Interviewer: The target is molybdenum cofactor biosynthesis protein B: MEPLSAPGEVLIRTAVITCSNRSARGERADASGEVLAEALSTAGRTVVFRSVVADDVEEIRGALRAALAAGADVVVTTGGTGLTPTDVTPEAVAPLLEREIPGIAETIRAVSREKVPTSVLSRGVCGVIGRSLVLTLPGSPGGVRDGLAVLLPVLDHLIDQLHGGDHRAGGGV

The starting design is a 79-residue minibinder: EIKIRPFAKNLPELYKLKIKAFPKEEGKYEVVVREGNRRITYFHLTKDDFDENGFFPIPVFFRDKDGKLKDAEVELKID

Where do they meet?

Designer: The binder's fourth strand pairs with the target's backbone from Val48 to Val52. Its fifth and sixth strands cover a neighboring target helix, which is acidic around Glu58 and Glu59 and rich in alanine farther along. None of these binders has been made or tested, so all structures and binding effects are predictions.

Interviewer: How does Y42P compare with the starting design?

Designer: Binder Tyr42 rests against target Arg50, and their backbones share a hydrogen bond. The mutant probably underperforms the start by a wide margin, and no reliable pose emerges. Proline lacks an amide hydrogen and restricts the backbone, so it likely disrupts the strand pairing.

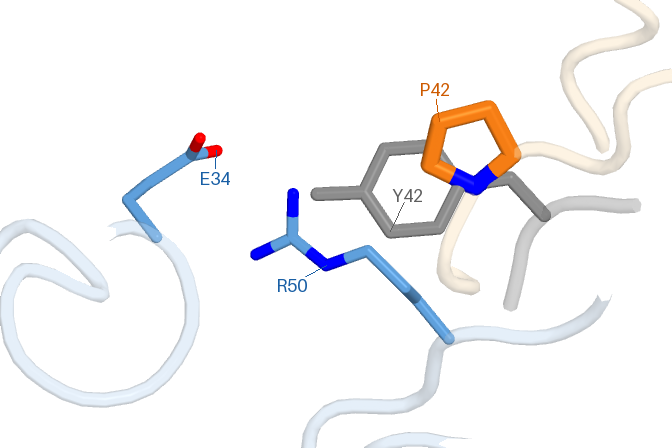
Y42P is shown near target Glu34 and Arg50, with the old side chain gray, the new one orange and target residues blue. Dashes in these pictures mark polar contacts in a single prediction; the description keeps to bonds found in a majority of the models.

Interviewer: Is binding preserved with F43W?

Designer: Binder Phe43 lies against target Phe49 and Ala70. Predicted binding is essentially preserved. Tryptophan touches the same residues, suggesting that either aromatic ring suits this nonpolar patch. Elsewhere, binder Arg39 gains a salt bridge to target Glu59, while binder Pro59 loses touch with target Ala70. The edit is not kept.

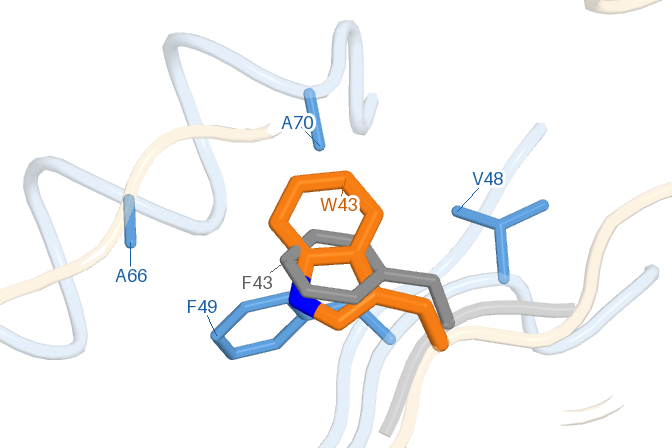
F43W is shown with target Val48, Phe49, Ala66 and Ala70.

Interviewer: Is the R63Q mutant predicted to be the better binder?

Designer: Binder Arg63 forms salt bridges with target Asp56, Glu58 and Glu59. The mutant is predicted to be far worse, with no dependable placement on the target. Glutamine can form hydrogen bonds but is neutral, so it probably cannot satisfy this acidic cluster.

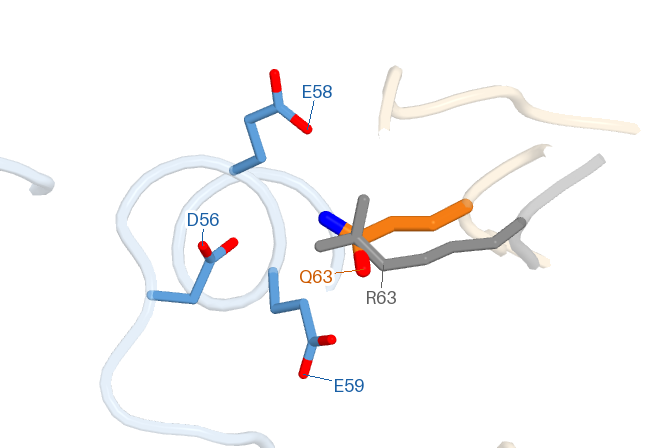
R63Q is shown with target Asp56, Glu58 and Glu59.

Interviewer: Does I40L weaken or strengthen the association?

Designer: The backbone of binder Ile40 hydrogen-bonds to target Ser51 and to the backbone of target Val52. The edit is predicted to do neither. Leucine keeps the Val52 bond and loses the one to Ser51; the retained strand pairing may be why the swap is tolerated. The starting design remains the current lead.

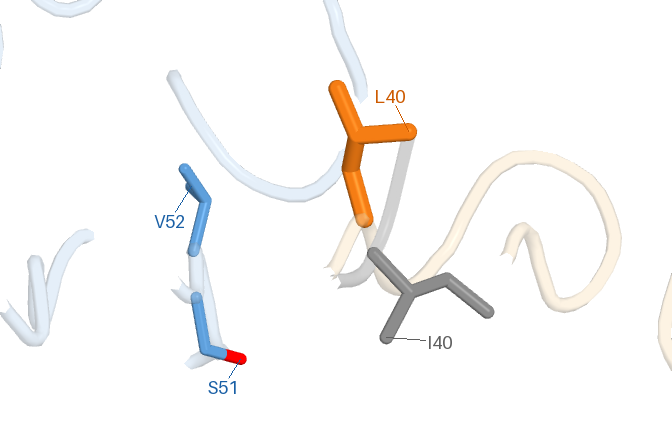
I40L is shown with target Ser51 and Val52.

Interviewer: How does F7V fare against the current lead?

Designer: Binder Phe7 sits in a loop and makes no lasting contact with the target. The mutant probably outperforms the lead. Valine makes no lasting contact either, but binder Arg39 now leans on target Glu59 and forms a salt bridge with it, while binder Arg63 loses its packing against that glutamate. The contacts don't explain how the loop edit would cause this. F7V is carried forward as the current lead.

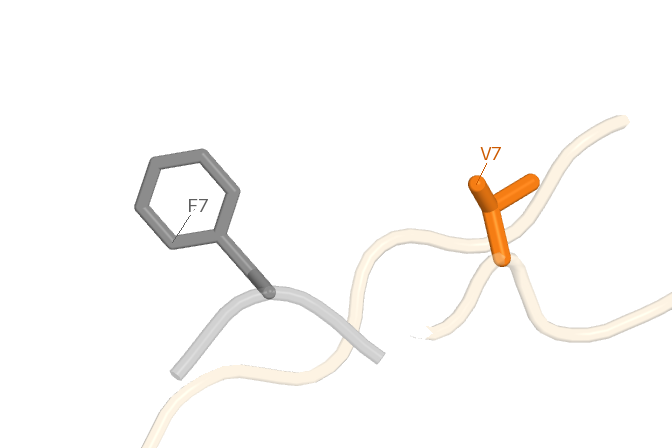
F7V is shown with no target residue close enough to be drawn.

Interviewer: Does binding survive adding R63K?

Designer: Binder Arg63 still pairs with target Asp56, Glu58 and Glu59 in the lead. With lysine, predicted binding is greatly reduced, and the pose is uncertain. Positive charge alone seems insufficient: arginine's broad guanidinium group probably spans neighboring carboxylates in a way that lysine's amine cannot.

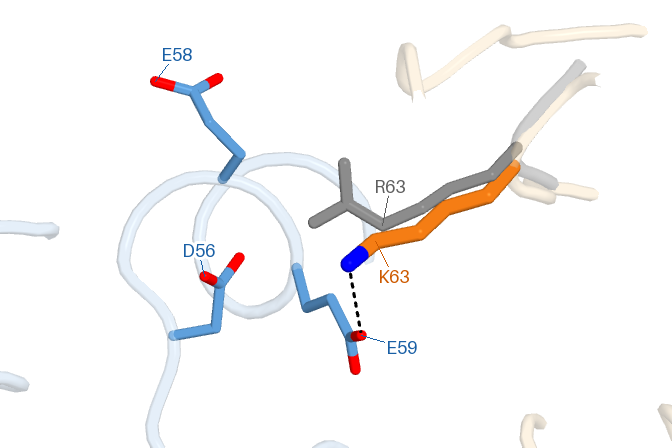
R63K is shown with target Asp56, Glu58 and Glu59.

Interviewer: Is F61Q expected to bind better than the lead?

Designer: Binder Phe61 covers target Val53, Gly62, Ala63 and Ala66. The mutant is predicted to be worse. Glutamine trades that packing for a hydrogen bond to the backbone of target Glu58. Binder Asp49 gains a salt bridge to target Arg13, but binder Arg63 loses its bridge to target Asp56. The small helix residues likely leave a shallow nonpolar hollow that a ring fills better.

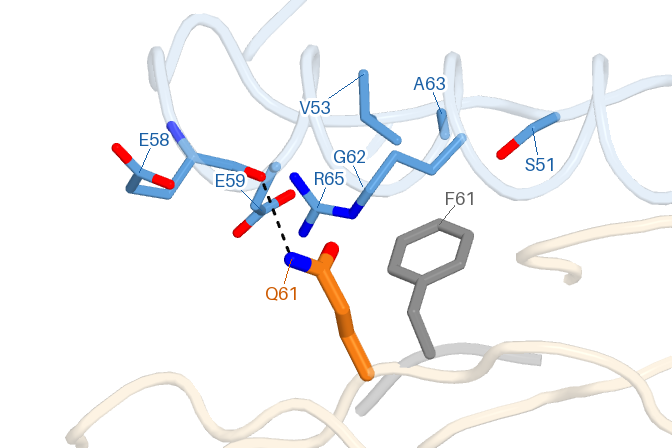
F61Q is shown with target Val53, Glu58, Gly62 and Ala63.

Interviewer: Does F61R loosen or tighten the association?

Designer: This replaces the same binder ring, between target Val53 and the helix. It is predicted to weaken the association severely, leaving no trustworthy pose. Although acidic residues lie nearby, arginine probably brings charge onto a nonpolar surface, close to target Arg65.

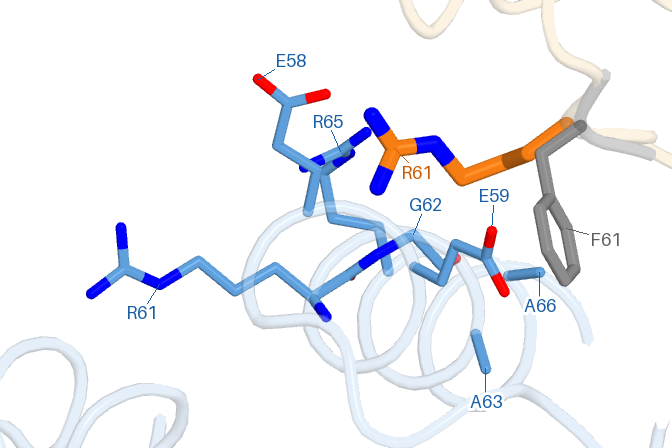
F61R is shown with target Glu58, Glu59, Gly62, Arg65 and Ala66.

Interviewer: How does L69F measure up to the current lead?

Designer: Binder Leu69, on the sixth strand, rests on target Glu58. The mutant probably matches the lead. Phenylalanine reaches target Glu59 as well as Glu58, but binder Arg63 loses its salt bridge to Glu59. The gain and loss may cancel, and leucine stays.

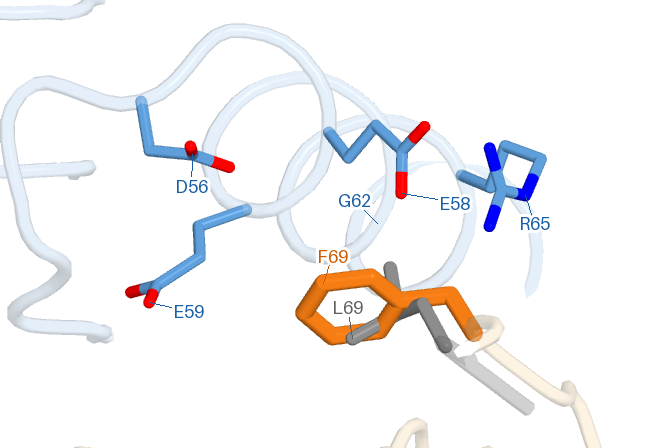
L69F is shown with target Glu58, Glu59, Gly62 and Arg65.

Interviewer: Is binding maintained with R38W?

Designer: In the lead, binder Arg38 only grazes target Ala24 and Val52. Modelled binding is essentially maintained. Tryptophan settles against target Val53, while binder Arg39 takes over the backbone pairing with target Val52 from binder Ile40 and gives up target Glu59. This looks like a local shift of the strand without net benefit, and it is not kept.

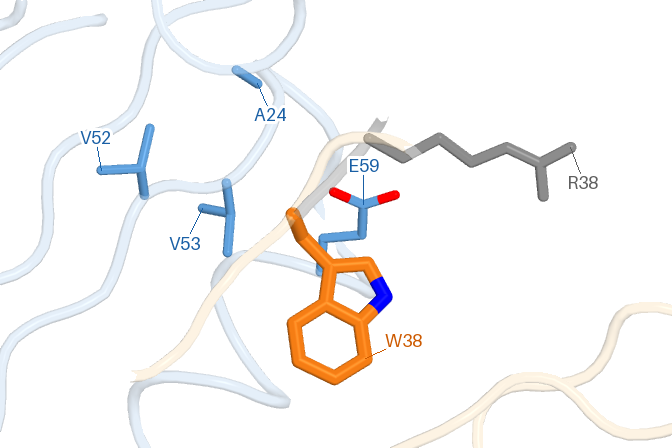
R38W is shown with target Ala24, Val52, Val53 and Glu59.

Interviewer: Would R63F make the better binder?

Designer: It replaces the binder arginine that bridges target Asp56, Glu58 and Glu59. The prediction is far worse, with no convincing docked arrangement. Phenylalanine offers neither charge nor side-chain hydrogen bonds. Together with glutamine and lysine, it suggests that this site needs both the charge and the shape of arginine.

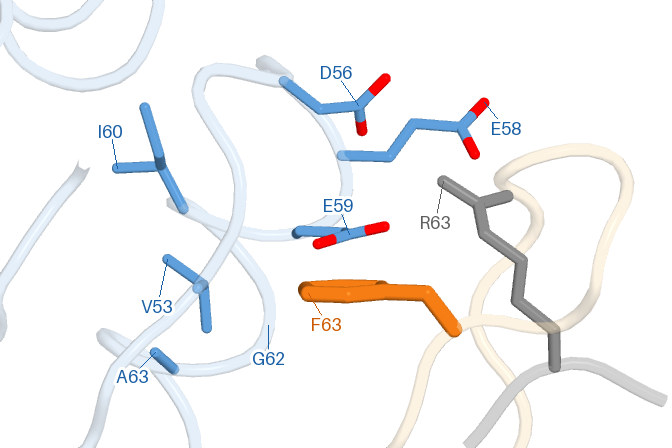
R63F is shown with target Val53, Asp56, Glu58 and Glu59.

Interviewer: Does R34L strengthen or weaken the association?

Designer: Binder Arg34, on the third strand, has no consistent target contact. The edit is predicted to weaken binding sharply, and the binder cannot be placed with confidence. The contacts don't explain this, though an effect on the binder's own fold or charge is possible.

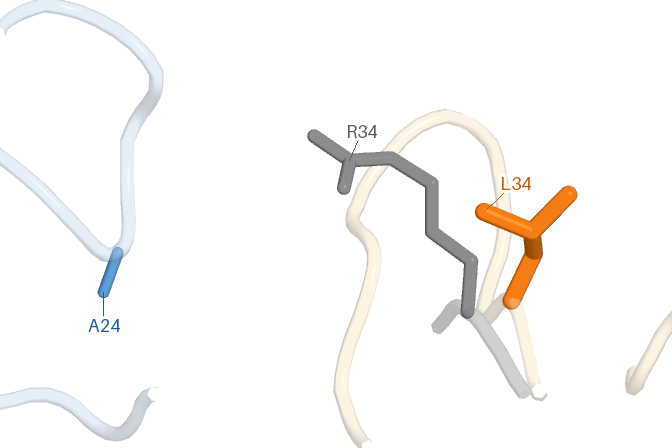
R34L is shown with target Ala24.

Interviewer: How does R34F compare with the lead?

Designer: It starts from the same binder arginine, with no regular partner on the target. The mutant probably falls far short of the lead. Phenylalanine finds no regular partner either, so the cause remains unclear. Both hydrophobic replacements point to some indirect role for arginine.

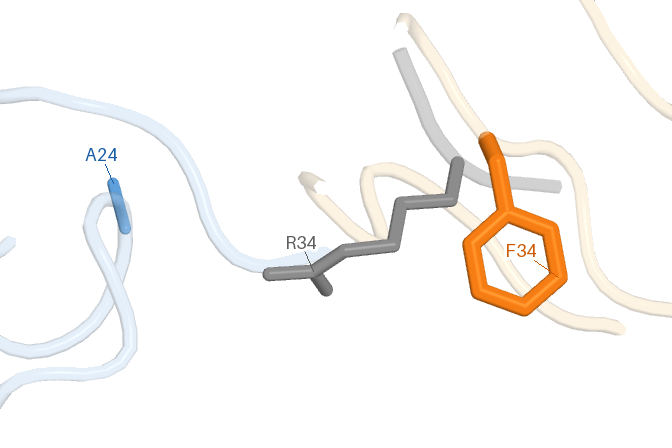
R34F is shown with target Ala24.

Interviewer: Is binding preserved in the F61D mutant?

Designer: Binder Phe61 lies over target Val53, Gly62, Ala63 and Ala66. With aspartate, computed binding is heavily reduced. The new side chain forms a salt bridge with target Arg65, and binder Arg38 gains one with target Glu59. These ion pairs apparently cannot repay the loss of nonpolar packing.

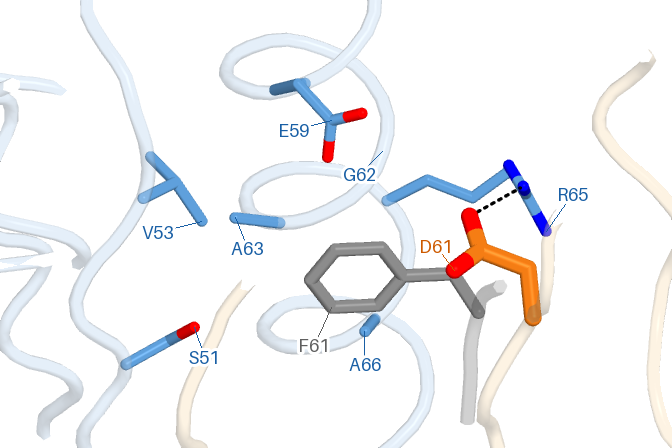
F61D is shown with target Val53, Gly62, Ala63, Arg65 and Ala66.

Interviewer: Is L69N predicted to improve on the lead?

Designer: Binder Leu69 sits against target Glu58. The mutant is predicted to be much worse. Asparagine only brushes that glutamate. Since phenylalanine is tolerated, the position probably needs a sizable nonpolar group to cover the carbon portion of the glutamate side chain.

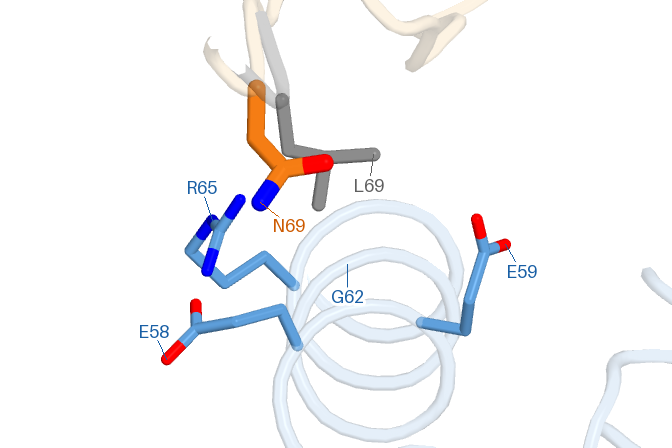
L69N is shown with target Glu58, Glu59, Gly62 and Arg65.

Interviewer: Which way does R39I move the association?

Designer: Binder Arg39, on the fourth strand, lies along target Glu59 and forms a salt bridge with it. The edit is expected to weaken the association greatly, and no clear pose emerges. Isoleucine cannot make that bridge, but R38W loses it too at no net cost. The bridge alone is therefore an incomplete explanation; keeping a positive charge near the acidic patch may matter more.

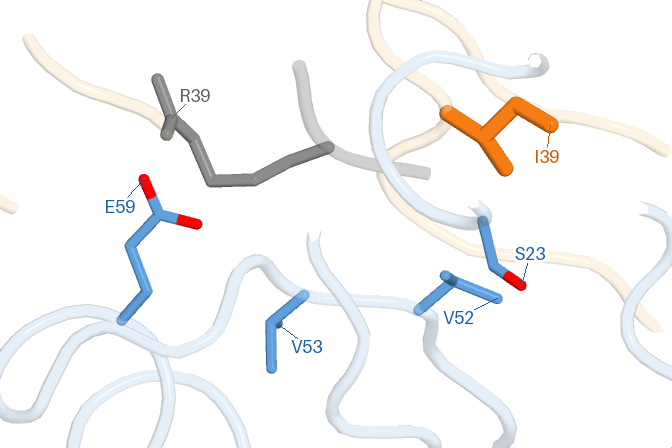
R39I is shown with target Ser23, Val52, Val53 and Glu59.

Interviewer: How does F61V perform relative to the current lead?

Designer: The ring of binder Phe61 stretches from target Val53 across Gly62, Ala63 and Ala66. The mutant probably underperforms the lead by a long way, and its placement is unreliable. Valine is nonpolar but likely too short to span that surface, so size and shape seem to count alongside hydrophobicity.

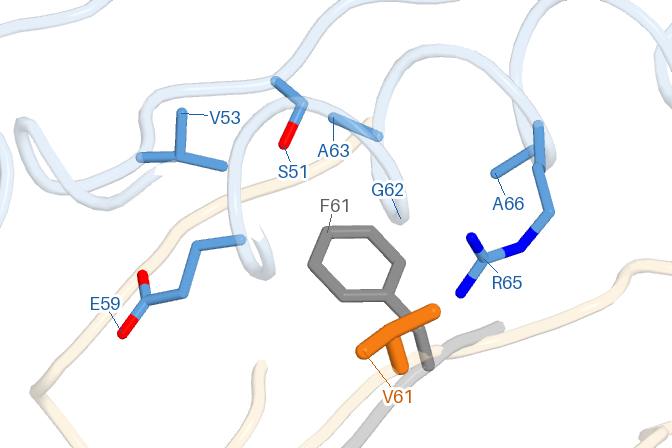
F61V is shown with target Val53, Gly62, Ala63 and Ala66.

Interviewer: Is binding retained with H44W?

Designer: Binder His44, on the fourth strand, hydrogen-bonds to the backbone of target Val47. It also touches target Val48 and pairs with it backbone to backbone. Predicted binding is retained and improved. Tryptophan gives up the Val47 hydrogen bond, keeps the Val48 pairing and spreads across target Val47, Val48, Phe49 and Arg50. Binder Leu69 also reaches target Glu59. The larger ring probably buries more surface while leaving the strands paired, and the edit is kept.

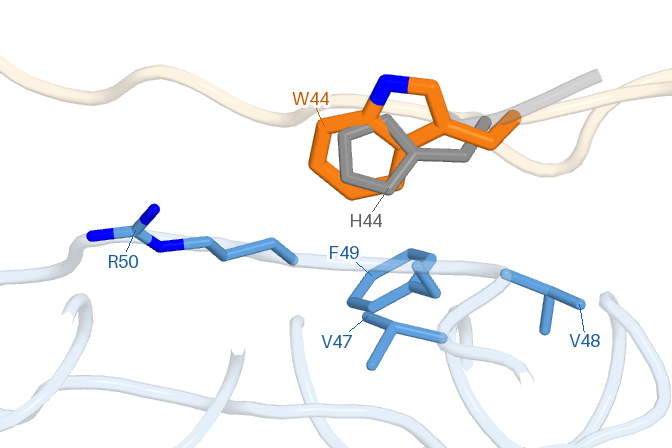
H44W is shown with target Val47, Val48, Phe49 and Arg50.

Interviewer: Which design comes out best overall?

Designer: F7V+H44W, which is predicted to be far better than the start and has a confidently modelled interface. Its sequence is: EIKIRPVAKNLPELYKLKIKAFPKEEGKYEVVVREGNRRITYFWLTKDDFDENGFFPIPVFFRDKDGKLKDAEVELKID

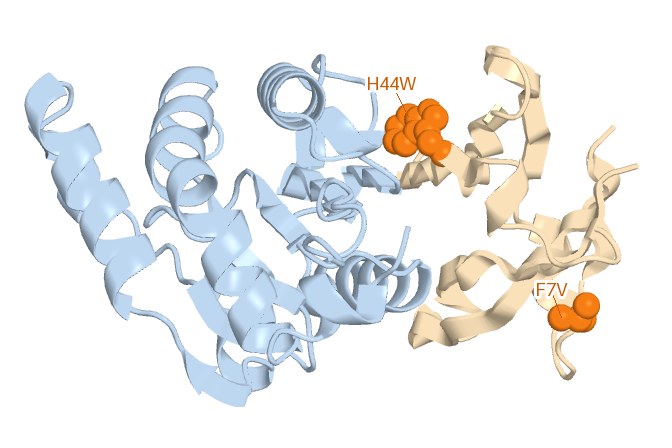
The final complex is shown with the target pale blue, the binder pale orange and the side chains changed by F7V+H44W as orange spheres.

Interviewer: What does this target want from a binder?

Designer: The predictions favor a regular strand at binder positions 40 to 44, paired with target Val48 to Val52, with tryptophan at 44 and an aromatic ring at 43. Against the target helix, they favor binder Phe61 over the glycine and alanines, binder Arg63 at the acidic cluster, and leucine or phenylalanine at binder position 69. They also favor keeping binder Arg39 near target Glu59 and, for reasons the contacts leave open, binder Arg34 and Val7.

They argue against proline at binder position 42, polar, charged or small side chains at 61, asparagine at 69, and hydrophobic replacements at 34 or 39. At 63, even a change as conservative as lysine is predicted to be costly.